# Substitutions in a minibinder against a thioredoxin-like protein

A loop tryptophan marked one edge of the binding site on the target, a thioredoxin-like protein from Bilateria. The site also took in a partly acidic helix and the N-terminal segment, and the binder was an 89-residue miniprotein. All structures and binding effects described here were inferred by computation, not measured.

Target sequence: MSYMLPHLHNGWQVDQAILSEEDRAIVIRFGHDWDPTCMKMDEVLYSIAEKVKNFAVIYLVDITEVPDFNKMYELYDPCTVMFFFRNKHIMIDLGTGNNNKINWTMEDKQEMIDIVETVYRGARKGRGLVVSPKDYSTKYRY

Starting binder sequence: GATARVRDIDLTLTILIPEDKDGNEFYAIFLELLIDGESYRIPSLPDVDKTLEEVKASFVDIVREHLEASGMNDVVDEIVAAVEEMQKQ

In silico complex, binder last:
């Protein structure tokens, strides 16, 4: 479903999603569908899903329904987006000091496309850490 | 939440009243679709200024748009009708 994002319901499904793709990045939004920060992020993710389908697939996860990763990934923010490739967590230097995740609302659709593409291209070359095309240090620092 | 079944698709509609950072309540509606063992979700848009009836009406349009864009034109009218019925509960 190109314009509907799949929802994962347990830790096993999350693990299988992370393993599911040999040649595409896995993008997971952790949070709550009803959270205002997640709703704004999800609008962006919905809008880009078809555009990035050749190199990424996007999943939604409720952190109360699936608590399995909360401690490991420190999922204490209302909205968290993380990237995976071939069963590896892919870090991205956004200039914020947190390379593990995006924990704010990325409101610009093209900026999110560029980030996902950067993750994909770097991860395909075997990199576990990529550098964001844009620096977010002055906008989303915390 | 309210449930329905259209063909082999299980539908669950959920209406919530979450709060934003400033404590302002708004209505949120979600449709979950279970298709061949996979769960998909269509959310309403956040808008603190809309009444529940306005959110319900706009949500019907959102559902139709997403289903048409996903190539589900042959079931759109049935699903929209089910959503409208579930919104009455």

In the starting model, binder Leu16, Pro18 and Phe30 gathered around target Trp34. The binder's fourth strand ran along the target's N-terminal segment, and its first helix reached target Tyr3, Met4 and Tyr46. Below, residues belong to the binder unless assigned to the target.

## His66→Arg and Val76→Ala

This mutant was expected to enhance affinity over the starting design and became the running best. In the first helix, Arg66 lay against target Tyr46, as histidine had, while position 76 in the second helix made no lasting contact. A long, positive side chain may suit the acidic target helix, but the contacts did not explain the gain.

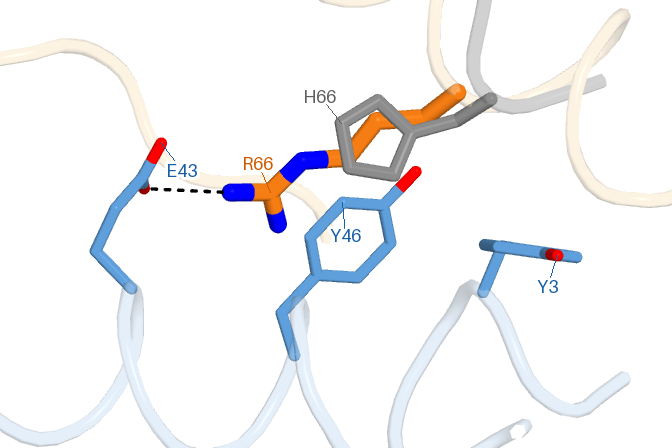
His66→Arg is shown with target Tyr3, Glu43 and Tyr46, with the old side chain gray, the new one orange and target residues blue. Only one of the repeated predictions is pictured each time, with dashes for its possible hydrogen bonds; a bond that most other predictions lack is treated as absent in the text.

## Phe30→Tyr and Ser70→Met

The pair was predicted to be deleterious, gave no reliable bound model and was dropped. Phe30, on the third strand, had rested against target Asp33 and Trp34, while helical Ser70 had grazed the target's N-terminus. Either the added hydroxyl or the longer methionine may have fitted poorly.

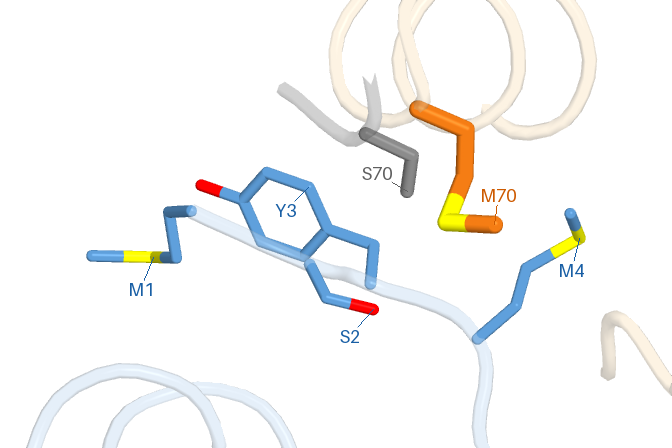
Ser70→Met is shown beside target Met1, Ser2, Tyr3 and Met4.

## Ala28→Leu, Leu33→Glu and Tyr40→Phe

These strand substitutions were expected to reduce affinity sharply and were not kept. The mutant could not be placed with confidence. Ala28 had brushed target Trp34, Leu33 had contacted target Met4, and Tyr40 had spanned target Met1, Met4, Leu5 and Pro6. Burying a carboxylate against methionine was one plausible cost.

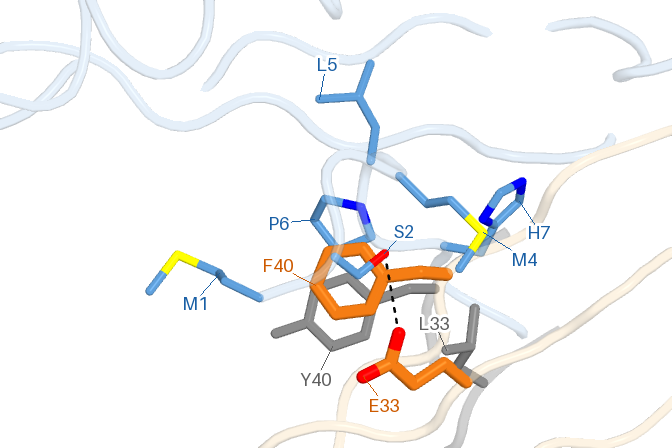
Tyr40→Phe and Leu33→Glu are shown with target Met1, Met4, Leu5 and Pro6.

## Phe30→Pro, Ile35→Phe and Arg66→Gln

Predicted to be highly damaging, this mutant had no dependable bound structure and was discarded. Phe30 had met target Asp33 and Trp34, Ile35 target Met1, and Arg66 target Tyr46. Proline lacks a backbone amide hydrogen and may have distorted the third strand.

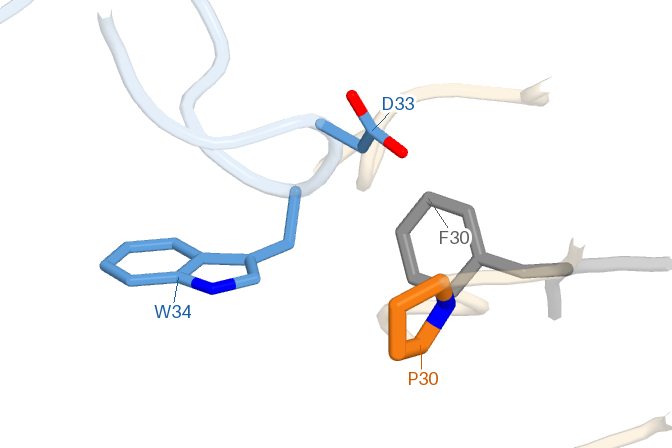
Phe30→Pro is overlaid on the earlier pose beside target Asp33 and Trp34.

## Phe26→Met, Ile35→Tyr and Arg66→Met

A large reduction in affinity was expected, so the running best stood. Loop residue Phe26 had leaned on target Pro36, a favorable pairing of aromatic and proline rings. Losing that pairing, crowding target Met1 or removing the charge near target Tyr46 could each have mattered, but the mutant's placement was too uncertain to tell.

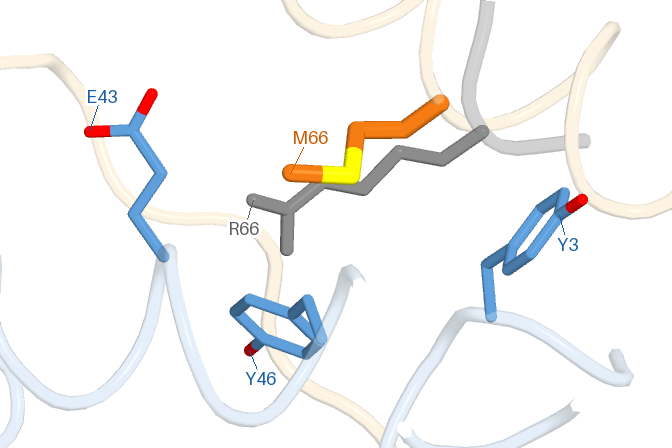
Arg66→Met is shown with target Tyr3, Glu43 and Tyr46.

## Tyr40→Lys, Arg41→Glu and Pro46→Ser

This combination was predicted to be strongly deleterious, yielded no credible complex and was rejected. Arg41 had formed a salt bridge with target Asp33, which glutamate would probably repel. The other substitutions removed rings that had covered the target's N-terminal segment (Tyr40) and target Pro36 and Met39 (Pro46).

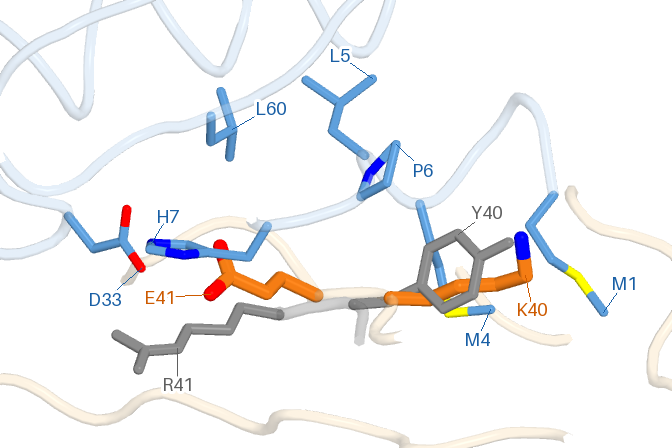
Arg41→Glu and Tyr40→Lys are overlaid on the earlier pose near target Met4, Pro6, His7 and Asp33.

## Phe26→Val, Pro46→Ser and Met72→Val

Together these loop substitutions were expected to reduce affinity, and none was retained. The original residues had touched target Pro36, Met39 and Met1. Smaller or more polar replacements may have covered those nonpolar groups less well, although the binding arrangement remained unresolved.

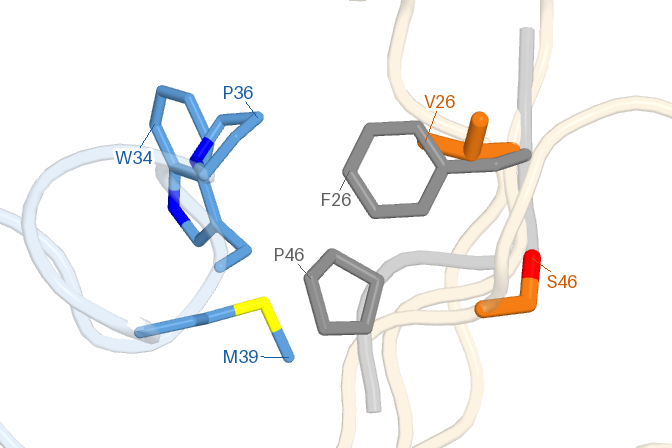
Phe26→Val and Pro46→Ser are overlaid on the earlier pose near target Trp34, Pro36 and Met39.

## Leu33→Tyr, Ser39→Leu and Tyr40→Gln

The mutant was predicted to be severely damaging and was set aside, with no reliable placement. Ser39 had paired its backbone with target His7 and hydrogen-bonded to target His9. Leucine offers no hydroxyl for hydrogen bonding, and the other two substitutions probably disturbed packing around target Met4.

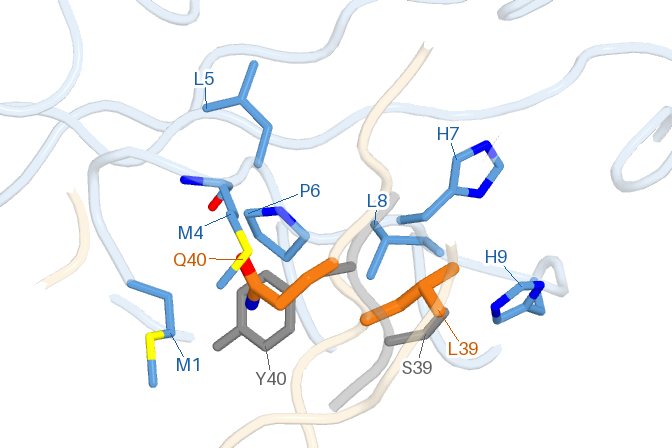
Tyr40→Gln and Ser39→Leu are overlaid on the earlier pose along target Met4 to His9.

## Ser44→Ala and Leu45→Phe

Affinity was expected to fall with this pair, leaving the running best unchanged. Both original loop residues had only skimmed target Met39, and the mutant's bound structure was uncertain, so contacts offered little explanation.

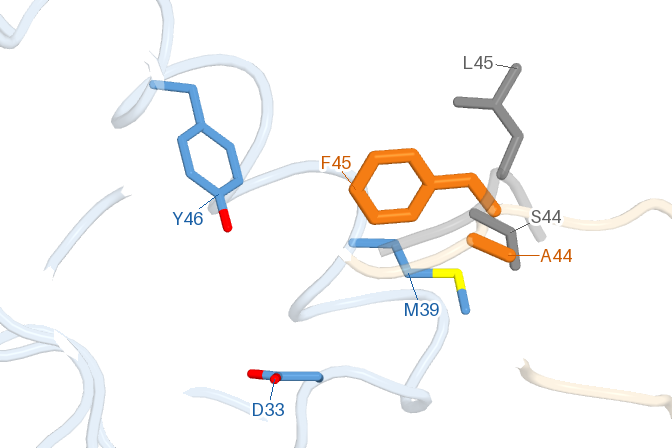
Leu45→Phe and Ser44→Ala are shown with target Asp33, Met39 and Tyr46.

## Glu19→Lys, Phe30→Met and Glu38→Thr

This set was predicted to be beneficial and became the running best. Neither glutamate had made a steady contact, whereas Lys19 grazed target Trp34 and Thr38 met target Pro6. Met30 kept contact with target Asp33 but not Trp34, and Arg41 moved its salt bridge from target Asp33 to target Glu65. Removing two negative charges may have suited the acidic site, but no substitution was tested alone.

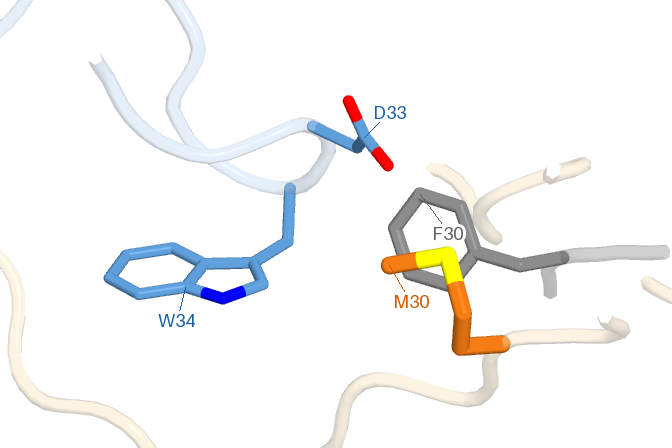
Phe30→Met is shown beside target Asp33 and Trp34.

## Met30→Phe, Pro43→Gln and Glu84→Ile

These substitutions were expected to enhance affinity greatly, and all entered the running best. The restored Phe30 contacted target Asp33, Trp34 and Met39. On the fourth strand, Pro43 had only packed against target Asp33 and Met39, whereas Gln43 hydrogen-bonded to target Glu43 and the backbone of target Met39. Ile84 made no steady contact.

Elsewhere, Leu16 gained contact with target Trp34, and Phe26 with target Pro36 and Met39, while the links to target Pro6 from Thr38 and target Glu65 from Arg41 lapsed. The aromatic ring and the amide plausibly both contributed.

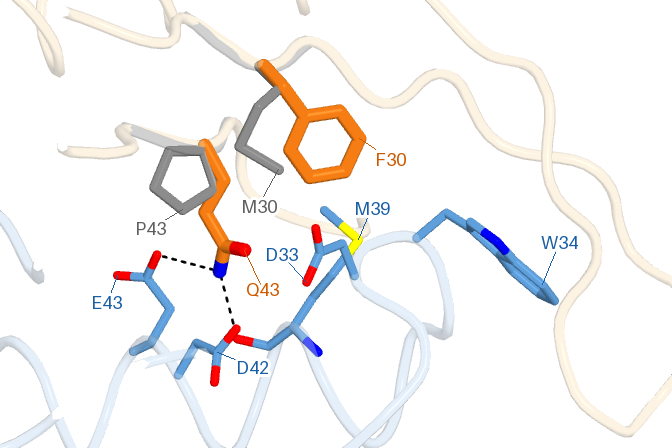
Pro43→Gln and Met30→Phe are shown with target Asp33, Trp34, Met39 and Glu43, with the old binder overlaid on the new pose.

## Gln43→Val, Ala69→Val and Ser70→Phe

A strongly deleterious effect was predicted, and the mutant was dropped. Val43 still touched target Met39 but lost both hydrogen bonds, a likely cost. Val69 stayed against target Tyr3. Phe70 reached target Met4 while Leu33 lost it, suggesting that the ring displaced existing packing.

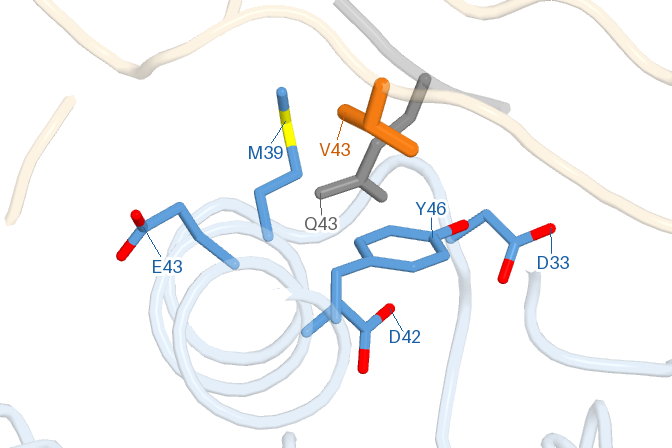
Gln43→Val is shown with target Met39, Asp42, Glu43 and Tyr46.

## Ala28→Met, Leu33→Tyr and Ser70→Asp

This mutant was expected to reduce affinity substantially and was not carried forward. Ala28 had sat against target Met39, and Leu33 against target Met4. Larger residues may have crowded those methionines, and Asp70 would bring charge near the target's largely nonpolar N-terminal side chains, but no trustworthy complex emerged to support either idea.

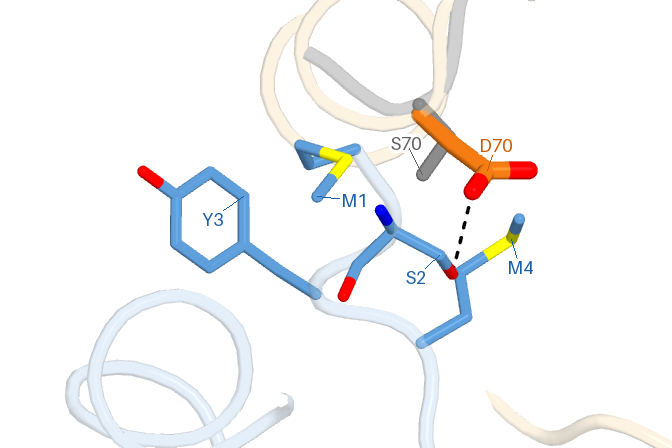
Ser70→Asp is shown beside target Met1, Ser2, Tyr3 and Met4.

## Leu16→Phe, Glu32→Met and Gln43→Phe

The three were predicted to be very damaging together and were rejected. Phe16 kept the contact with target Trp34, but Met32 lost the hydrogen bond to target His9. Phe43 lay across target Met39, Asp42 and Tyr46 without glutamine's hydrogen bonds, and Arg41 lost its backbone pairing with target Leu5. Added nonpolar surface apparently could not replace these polar links.

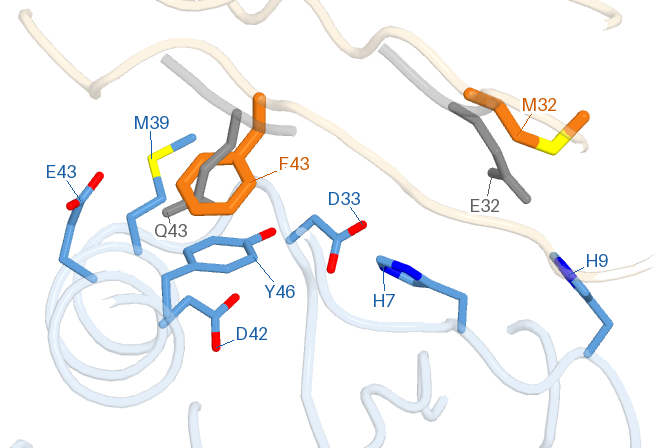
Gln43→Phe and Glu32→Met are shown with target His9, Met39, Asp42, Glu43 and Tyr46.

## Thr14→Ser and Arg66→Gln

Reduced affinity was expected for this pair, so the running best remained. Position 14 had no steady target contact in either form. Arg66 had by now formed a salt bridge with target Glu43 and a hydrogen bond with target Tyr46, whereas Gln66 only touched target Ser2. The shorter, neutral side chain at 66 was therefore the likelier cause.

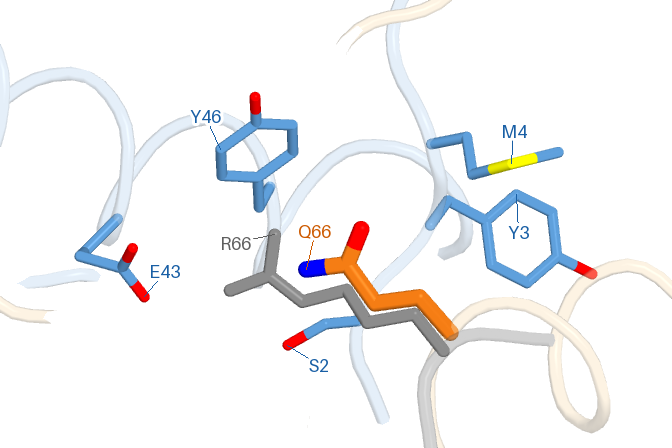
Arg66→Gln is shown with target Ser2, Glu43 and Tyr46.

## Gln43→His, Arg66→His and Ala69→Gly

This combination was predicted to be deleterious and was not adopted. His43 exchanged glutamine's hydrogen bonds for one to target Asp42. His66 still contacted target Tyr46 but lacked arginine's polar links, and Gly69 loosened contact with target Tyr3. The histidines seemed to compensate only partly, and glycine may have weakened the helix.

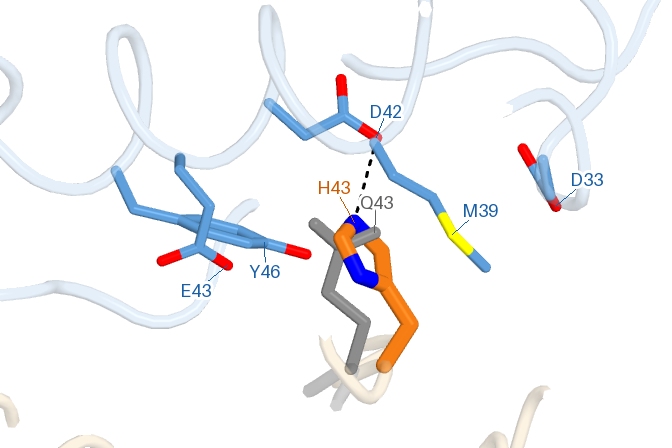
Gln43→His is shown with target Met39, Asp42, Glu43 and Tyr46.

## Ser39→Arg and Arg66→Gln

The pair was expected to reduce affinity markedly and was discarded. Arg39 kept the backbone pairing with target His7 and gained a salt bridge with target Glu65, but lost the hydrogen bond to target His9. Gln66 again gave up target Glu43 and Tyr46. The decline exceeded that of Thr14→Ser with Arg66→Gln, suggesting that Arg39 carried its own cost.

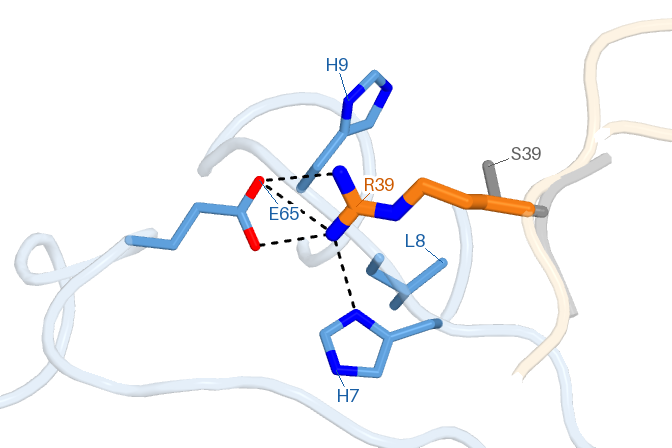
Ser39→Arg is shown with target His7, Leu8, His9 and Glu65.

## The final design and what the predictions favored

The best design overall carried Glu19→Lys, Glu38→Thr, Pro43→Gln, His66→Arg, Val76→Ala and Glu84→Ile. It was predicted to bind far better than the start, through a confidently modelled interface.

Final binder sequence: GATARVRDIDLTLTILIPKDKDGNEFYAIFLELLIDGTSYRIQSLPDVDKTLEEVKASFVDIVRERLEASGMNDVADEIVAAVIEMQKQ

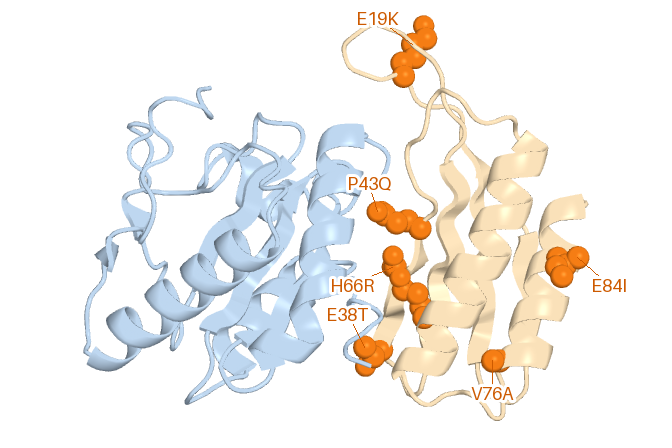
The final complex is shown with the target pale blue, the binder pale orange and side chains that differ from the start as orange spheres.

The predictions favored a binder strand paired with the target backbone, Ser39 to target His7 and Arg41 to target Leu5, between two nonpolar patches. In one, Leu16, Pro18, Pro46 and the aromatic Phe26 and Phe30 covered target Trp34, Pro36 and Met39. In the other, Tyr40 and the aliphatic Leu33, Ile35, Ile42, Leu67 and Met72 surrounded target Met1 and Met4.

For the acidic residues, the models favored positive charges and hydrogen-bond donors: Arg41 for target Asp33 and Asp42, and Gln43 and Arg66 for target Glu43. Glu32 and Ser39 supplied polar partners for target His9. The predictions disfavored mutants with nonpolar residues at 43, replacements of Tyr40 or Arg66, acidic residues at 33, 41 or 70, proline at 30, or added bulk at 28, 33, 35, 39 or 70. Because substitutions always came in groups, each of these preferences remained an inference.